An antibody on the loop and strands of FeoA

The surface in question is a patch of ferrous iron transport protein A (FeoA) from Cellulomonas, a small protein associated with iron uptake in bacteria. A loop running from G49 to P55, rich in glycine, alanine and proline, sits beside strands that offer the greasy side chains of L40, V45 and F47. Toward one side lie two charged residues, E22 and R69.

Target: MDPVDPALAGVRAYLSHLDGCEVVVRTLSGREYTGPLSCLLSGNVVFVGPSGAAPCIRIDAVESVLLLRGQPGR

The binder is an antibody Fv, a heavy and a light variable domain, with each chain numbered straight through from its first residue.

Starting antibody: VH: QVQLKQSDAELVKPGASVKISCKASGYTSTDTYAHWVKQKPEQGLDWIGYIYPELGLTKYNEKFKDKVTLTADKSSSTASMHLNSLTSEDSAVYFCKRSLYYPQYWGQGTTLTVSS VL: DILMTQSHKFMSTSVGDRVSITCKASQDVYSYVAWYQQKPGRSPKVLIYSASTRYTGVPDRFTGSGSGTDFTLTISNVQSEDLTDYFCQQYLQSPLTFGVGTKLELK

Predicted starting complex, target first:
Amino acid sequence: MDPVDPALAGVRAYLSHLDGCEVVVRTLSGREYTGPLSCLLSGNVVFVGPSGAAPCIRIDAVESVLLLRGQPGR
Amino acid sequence: QVQLKQSDAELVKPGASVKISCKASGYTSTDTYAHWVKQKPEQGLDWIGYIYPELGLTKYNEKFKDKVTLTADKSSSTASMHLNSLTSEDSAVYFCKRSLYYPQYWGQGTTLTVSS
Amino acid sequence: DILMTQSHKFMSTSVGDRVSITCKASQDVYSYVAWYQQKPGRSPKVLIYSASTRYTGVPDRFTGSGSGTDFTLTISNVQSEDLTDYFCQQYLQSPLTFGVGTKLELK
Repeated sequence: MDPVDPALAGVRAYLSHLDGCEVVVRTLSGREYTGPLSCLLSGNVVFVGPSGAAPCIRIDAVESVLLLRGQPGR
Repeated sequence: QVQLKQSDAELVKPGASVKISCKASGYTSTDTYAHWVKQKPEQGLDWIGYIYPELGLTKYNEKFKDKVTLTADKSSSTASMHLNSLTSEDSAVYFCKRSLYYPQYWGQGTTLTVSS
Repeated sequence: DILMTQSHKFMSTSVGDRVSITCKASQDVYSYVAWYQQKPGRSPKVLIYSASTRYTGVPDRFTGSGSGTDFTLTISNVQSEDLTDYFCQQYLQSPLTFGVGTKLELK
């Protein structure tokens, strides 16, 4: 069983902390996604965008996350 | 051009169940969410829920969670809505809508009439 | 649930006029509001999304504005084909909710 990547575990934990907030997610491809963050950690993905229209983004493709609005940890 | 074709109008008796389908044709990467909306005359639009077929995820408006089941068949690009235990309150036009980001595509609507 | 209130069910206007249809959200929805036009017997058509972004092919006489809780759809130089129903919708969160609609009628 391979060990969990510490950097990825950090990004995953931070994304989980921002669940429900409005964010900007930049992917490793350089694309940016703006909108409410919804985490599906069991699938290692997040959704960034309006309810029922948000693209699915792999957590391991996330470069950075910027909090725009909302209260982390709720 | 993407088109959404819904199944034909239905006339059914109270207590029955019905399946309304919505088939996508044409080519686009924007058809990953399928939403359903109910419209009764003079009561406006009610959002029923969505299905995200790629992951099998559903989200329901609490008002409809015991009435409606949403399914999808990716191989046929068809989303379906099952309505159970029909009453006259279920008589309405039902629309499917598909979106990812913002182009939005709407089906033509399916009229359901529940009559004894 | 976020309530979207359109205070006028009916509004009267004349061809060539400017009219503004308002919508108020019961809580902050940021800019996640869409406006729809619906003609009788037809499915809704999106006019505006993200509060102010005009959907592809929508004439520039349709303008969306507002953020937070107060939103406005403005139609300049009203045409006869614009005399129909308009709905606002929030899509910040589920359940997605619509205003009851405003019917634009000939004065």

The heavy chain covers F47 and most of the loop, while the light chain reaches E22, R69, P36 and the P50–S51 end of the loop. Structures and outcomes alike are computed: each verdict rests on how a predicted complex scores at its interface, not on a measurement. Each variant is compared with the baseline, the best design so far.

The first variant carries two CDR-L1 mutations, light D28N and light Y32K. In the baseline, D28 forms a salt bridge with target R69, and Y32 hydrogen-bonds to target E22 while packing against E22 and P36. The variant's predicted binding to the target falls far short of the baseline, which stays as it was. The model gives no reliable placement for either new residue. Asparagine has no charge to offer R69, which may contribute, but the two mutations can't be separated.

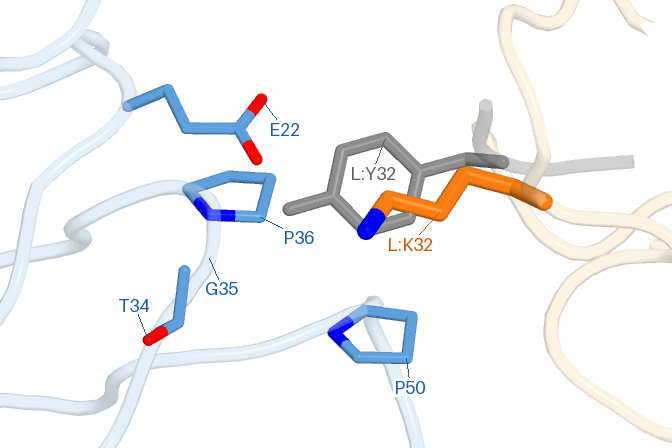
Light Y32K near target residues E22, T34, G35, P36 and P50, with the old side chain in gray, the new one in orange and the target in blue. Dashes in these pictures mark polar contacts in a single prediction; some don't hold up in repeat predictions, and the text doesn't count them.

Next comes light Y32L alone, at the same tyrosine that bonds to E22 and packs on E22 and P36. Under Y32L, the predicted affinity of this binder moves sharply downward, and the baseline is kept. No trustworthy contacts can be read for the leucine. It is greasy but has no polar group to bond with E22, a likely part of the loss.

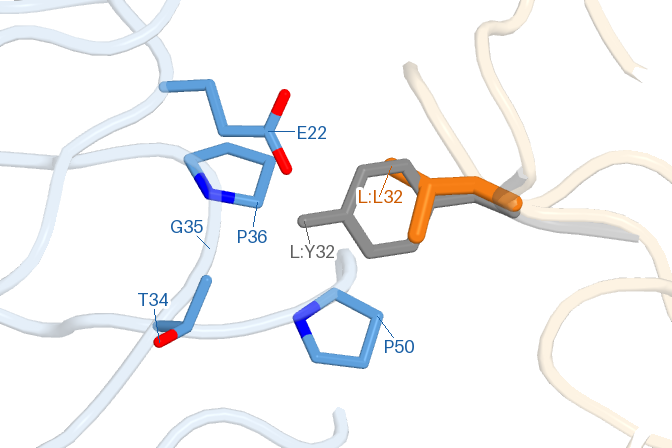
Light Y32L laid onto the earlier design's pose, near target residues E22, T34, G35, P36 and P50.

Heavy L57Y changes a CDR-H2 leucine that packs on target F47. The predicted effect is unfavorable for binding, by a plain margin, so L57 remains. The tyrosine still packs on F47 and adds L40, so the contacts alone don't explain the drop. Perhaps the bulkier ring fits this spot less comfortably.

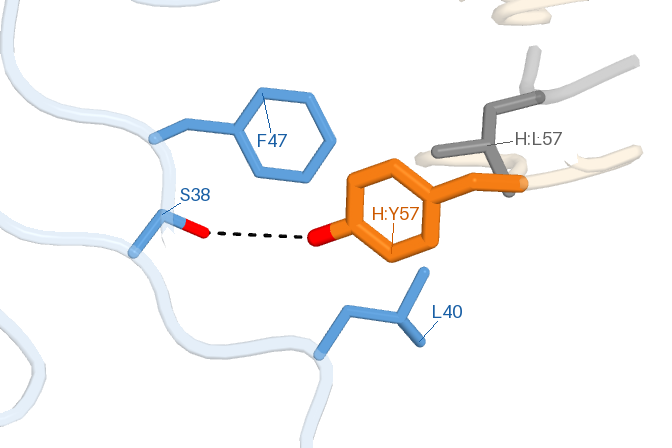
Heavy L57Y near target residues S38, L40 and F47.

Another variant joins heavy Y50D + light Y91F. Heavy Y50, in CDR-H2, packs on target G52. Light Y91, in CDR-L3, packs on P50, and its backbone hydrogen-bonds with the backbone of S51. With both mutations in place, binding to the target drops a long way, per model, and neither is carried forward. Neither new residue is placed with confidence. Aspartate swaps a large aromatic ring for a small charged group, a plausible cost at G52, but the pair leaves the blame open.

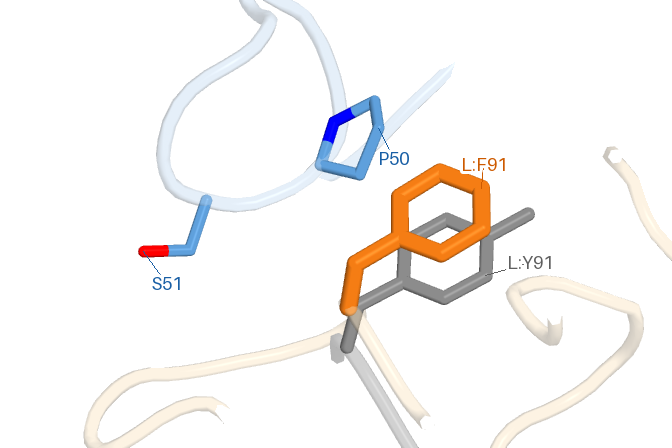
Light Y91F near target residues P50 and S51.

Two CDR-H2 tyrosines change together in heavy Y50E + heavy Y52H. Y50 packs on target G52, and Y52 packs on F47 and C56. In this variant, predicted recognition of the target is much poorer, and the baseline holds. The modelled contacts are too uncertain to interpret. Both mutations remove a tyrosine, and the glutamate also brings a charge to a spot that offers it no evident partner, which may be part of the problem.

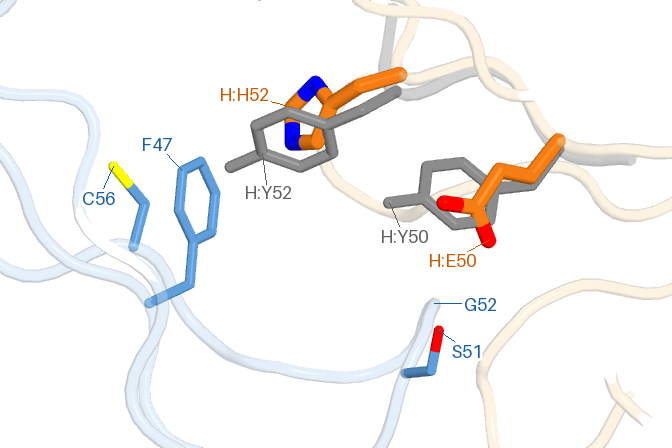
Heavy Y50E and Y52H laid onto the earlier design's pose, near target residues F47, S51, G52 and C56.

Heavy Y33Q tests a CDR-H1 tyrosine on its own. Y33 packs along G52, A53 and A54 of the target loop, and its side chain hydrogen-bonds to the backbone of A54. The variant's binding is predicted to be far weaker than the baseline's, so Y33 stays. Where the glutamine would sit is unclear. It is polar but has no aromatic ring to lay against the loop, a likely reason for the loss.

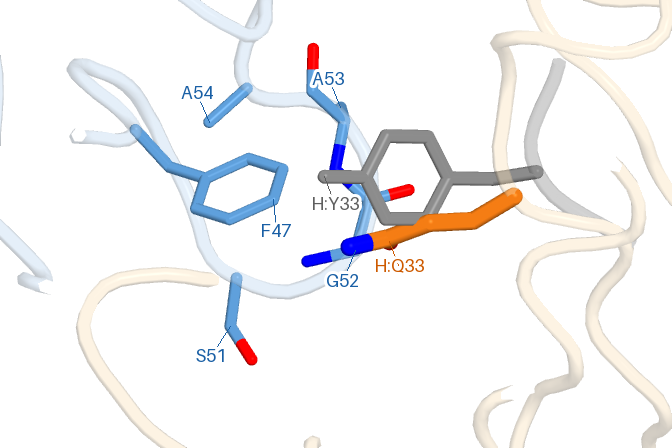
Heavy Y33Q laid onto the earlier design's pose, near target residues F47, S51, G52, A53 and A54.

Heavy Y33N + heavy Y102F returns to that tyrosine, with its packing on G52, A53 and A54, and adds a change in CDR-H3, where Y102 has no steady contact with the target. Under this pair, the predicted affinity moves far downward, and the baseline is unchanged. No dependable new contacts emerge. Asparagine, like glutamine, lacks the ring, which fits the result, though Y102F could also play a part.

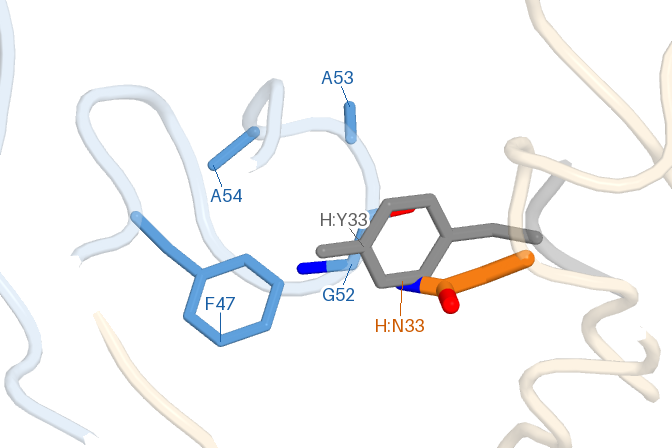
Heavy Y33N laid onto the earlier design's pose, near target residues F47, G52, A53 and A54.

Light Y91S revisits the CDR-L3 tyrosine that packs on target P50 and pairs backbone to backbone with S51. The predicted effect is favorable for binding, a plain improvement, and Y91S becomes part of the new baseline. The serine gives up the packing on P50 but keeps the backbone bond to S51. Elsewhere, heavy Y101 now packs on P50 and its side chain bonds to the backbone of T34, while light Y32 adds packing on G35. A likely reading is that the smaller serine leaves more of P50 available to Y101.

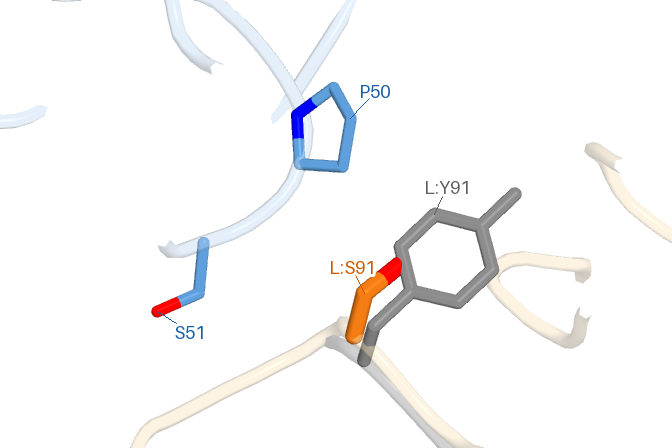
Light Y91S near target residues P50 and S51.

Heavy Y52L + heavy Y101F alters CDR-H2 and CDR-H3. Y52 packs on target F47 and C56. Y101 packs on G49, P50 and P55, its side chain bonds to the backbone of T34, and its backbone bonds with that of A53. Binding to the target drops with this pair, per model, by a plain margin, and both tyrosines stay. L52 keeps F47 but loses C56. F101 keeps the backbone bond to A53 and the packing on P55, touches Y33, and loses G49, P50 and the bond to T34. Phenylalanine has no hydroxyl to make that bond, which probably costs something, but L52 may share the blame.

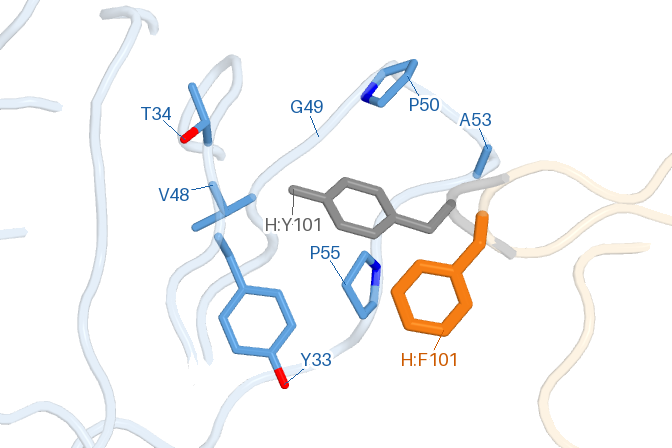
Heavy Y101F near target residues Y33, T34, V48, G49, P50, A53 and P55.

Heavy Y33R + heavy L100G pairs the CDR-H1 tyrosine on G52, A53 and A54 with a CDR-H3 leucine that makes only slight contact with A53, A54 and P55. Predicted recognition of the target is much poorer in this variant, and neither mutation is kept. The model can't place the new residues convincingly. Arginine replaces an aromatic ring with a long charged chain, and glycine has no side chain at all, so either could hurt.

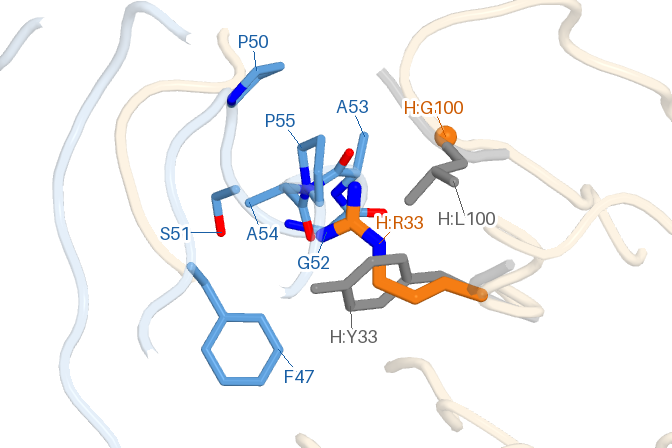
Heavy Y33R and L100G laid onto the earlier design's pose, near target residues F47, P50, S51, G52, A53, A54 and P55.

Heavy Y33S + light Y32E touches both chains. Heavy Y33 still covers G52, A53 and A54. Light Y32 bonds to target E22 and packs on E22, G35, P36 and P50. This variant is predicted to bind far less well than the baseline, which carries on intact. Again there is no arrangement solid enough to describe. A glutamate facing E22 would set like charges near each other, and serine is too small to replace a tyrosine's packing. Both are plausible causes, and they can't be told apart here.

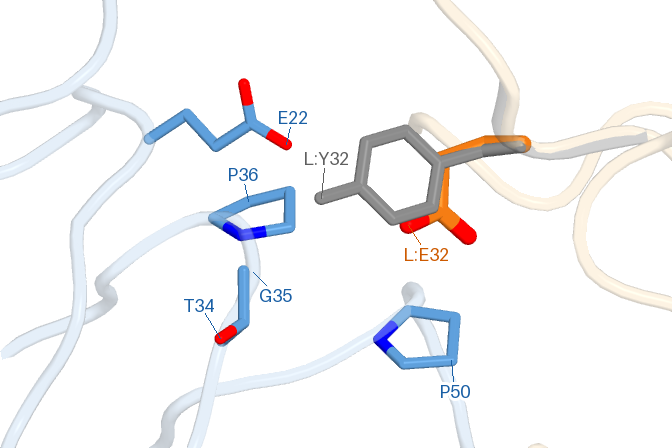
Light Y32E laid onto the earlier design's pose, near target residues E22, T34, G35, P36 and P50.

Heavy S99A + light Q93H changes one residue in each third CDR. The side chain of S99 hydrogen-bonds to the backbone of target G52, while Q93 only brushes S51. Under these mutations, the predicted affinity moves upward by a plain step, and both join Y91S in the baseline. The contacts don't show why. A99 merely grazes A53, H93 touches S51 as lightly as Q93 did, and light S94 loses its hydrogen bond to S51. Which mutation helps remains unknown.

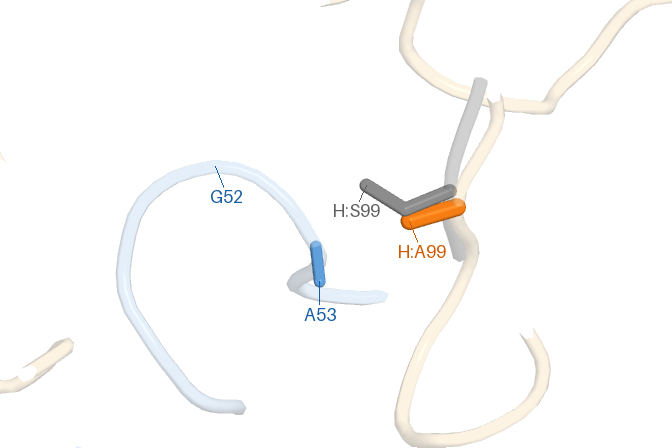
Heavy S99A near target residues G52 and A53.

Heavy L57P returns to the CDR-H2 leucine that packs on target F47. The predicted effect is unfavorable for binding, again by a plain margin, and the leucine stays. P57 has only slight contact with L40. Heavy Y33 picks up F47 and heavy L55 picks up V45, but heavy Y101 loses P50 and its bond to T34, and heavy Y102 also loses P50. Proline's smaller side chain probably fills the space over F47 less well.

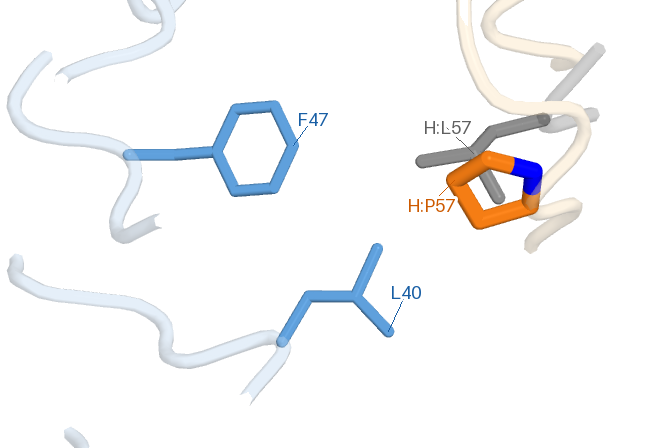
Heavy L57P near target residues L40 and F47.

Heavy Y52V isolates the tyrosine that packs on target F47 and C56. Binding to the target falls steeply, per model, and Y52 is retained. V52 makes no lasting contact with the target. Heavy Y101 also loses P50 and its bond to T34, and heavy Y102 loses P50. Valine is much smaller than tyrosine and has no ring, so it probably can't reach across the same surface.

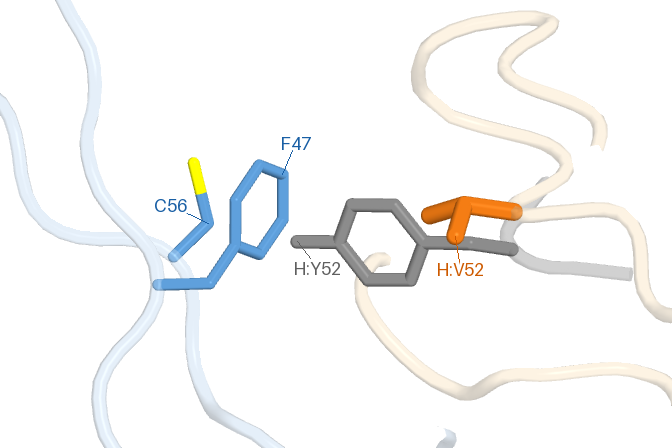
Heavy Y52V near target residues F47 and C56.

Heavy L100H + light Y30R combines CDR-H3 and CDR-L1. L100 now packs on target P55, and Y30 packs on E22 and R69. In the variant, predicted recognition is far poorer, and the baseline stands. H100 only skims A53. R30 forms a salt bridge with E22 and still packs on R69, but its positive charge sits close to that of R69. That repulsion may offset the new salt bridge, while losing the packing on P55 may also count.

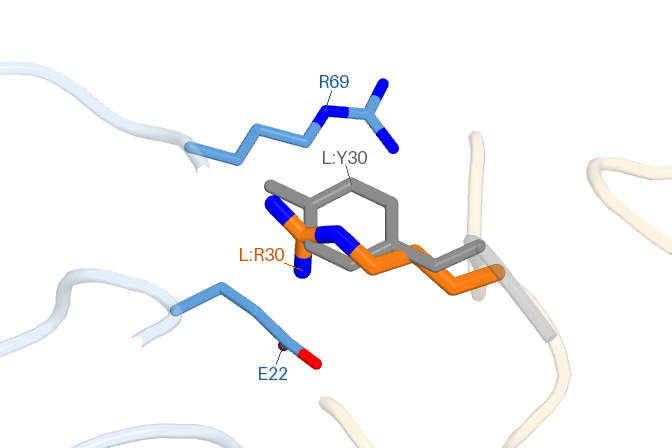
Light Y30R near target residues E22 and R69.

Heavy Y33F + light L96P keeps an aromatic ring at heavy 33, where the tyrosine packs on G52, A53 and A54 and bonds to the backbone of A54. Light L96, in CDR-L3, packs on target S51. The variant's predicted binding is far below that of the baseline, and neither mutation is adopted. No firm contacts can be assigned to either. Phenylalanine lacks the hydroxyl needed for the A54 bond, a possible cause, but L96P may be responsible instead.

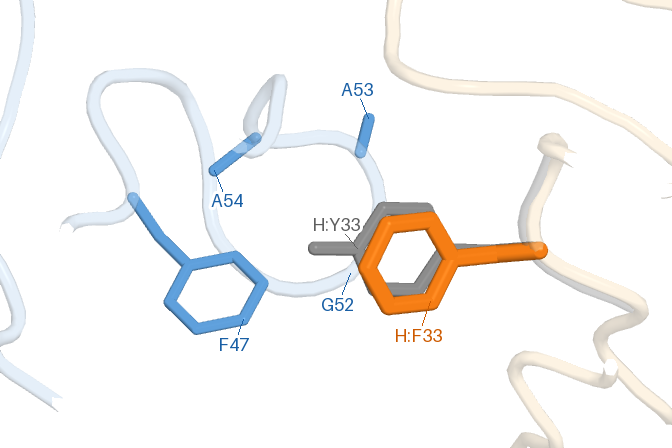
Heavy Y33F laid onto the earlier design's pose, near target residues F47, G52, A53 and A54.

Heavy L100R + light L92Y replaces two leucines, one packing on target P55 and the other, in CDR-L3, on P36. Under this pair, the predicted affinity shifts strongly downward, and both leucines remain. Y92 keeps P36 and gains a side-chain bond to the backbone of G20, but R100 barely meets A53 and P55. Heavy Y101 loses P50 and T34, and light Y30 loses E22. A charged arginine is probably a poor substitute for leucine against proline, though the pair doesn't prove it.

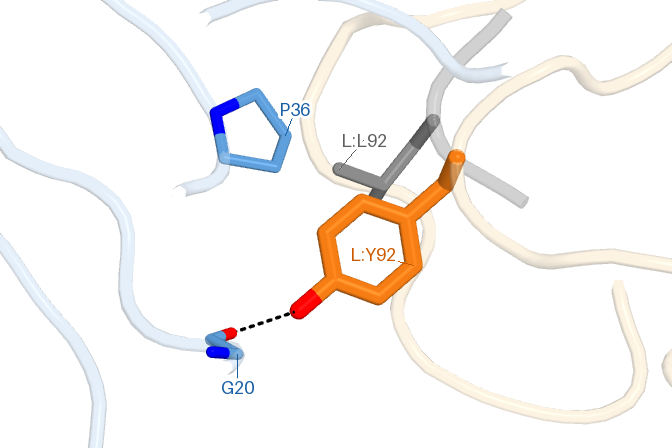
Light L92Y near target residues G20 and P36.

Light Y32F + light H93K keeps a ring at light 32, where the tyrosine bonds to target E22 and packs on E22, G35, P36 and P50. H93 has only light contact with S51. The predicted effect is strongly unfavorable for binding, and the baseline is unchanged. F32 still packs on G35 and P36 but loses E22 and P50. K93 touches S51 no more firmly than before, although light S94 regains its bond there. Without a hydroxyl, phenylalanine can't bond to E22, a likely cost, with H93K as a possible contributor.

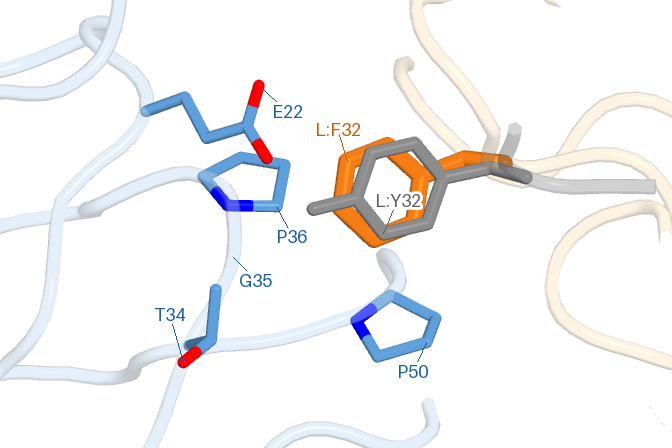
Light Y32F near target residues E22, T34, G35, P36 and P50.

The best design overall therefore carries light Y91S, heavy S99A and light Q93H, and it is predicted to bind far better than the starting antibody. Confidence in its modelled interface is moderate, and whether it truly binds is unknown.

Final antibody: VH: QVQLKQSDAELVKPGASVKISCKASGYTSTDTYAHWVKQKPEQGLDWIGYIYPELGLTKYNEKFKDKVTLTADKSSSTASMHLNSLTSEDSAVYFCKRALYYPQYWGQGTTLTVSS VL: DILMTQSHKFMSTSVGDRVSITCKASQDVYSYVAWYQQKPGRSPKVLIYSASTRYTGVPDRFTGSGSGTDFTLTISNVQSEDLTDYFCQQSLHSPLTFGVGTKLELK

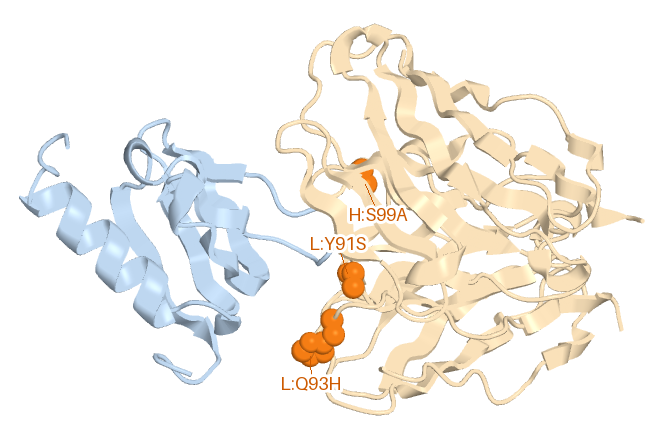
The whole final complex, with the target in pale blue, the binder in pale orange and the side chains that differ from the start shown as orange spheres.

What the predictions favor for this target is a set of tyrosines that offer both a ring and a hydroxyl. Heavy Y33 lies on the G52–A54 stretch of the loop, and every replacement tried there is predicted to be far worse, though only glutamine was tested alone. Light Y32 serves E22 and the neighboring prolines. Leucine fails there by itself in the model, and lysine, glutamate and phenylalanine fail in company. A ring without the hydroxyl is not shown to be enough at either position, but neither phenylalanine was tested alone.

Around F47, the predictions favor heavy Y52 and heavy L57. Valine at 52 is a large predicted loss, while tyrosine and proline at 57 are both plain ones, so this pocket seems to reward the right size as well as greasiness. Heavy Y50 on G52 and heavy L100 near P55 also look worth keeping, and acidic residues at 50 or polar, charged or missing side chains at 100 are best avoided. That advice is softer, because those mutations always came with others.

Bigger is not always better. At light 91, the small serine is predicted to beat tyrosine, with the backbone bond to S51 intact and heavy Y101 taking up P50. Near E22 and R69, charge needs care: a new salt bridge to one can place a like charge beside the other. Finally, heavy A99 and light H93 are favored only as a pair, for reasons the contacts don't reveal.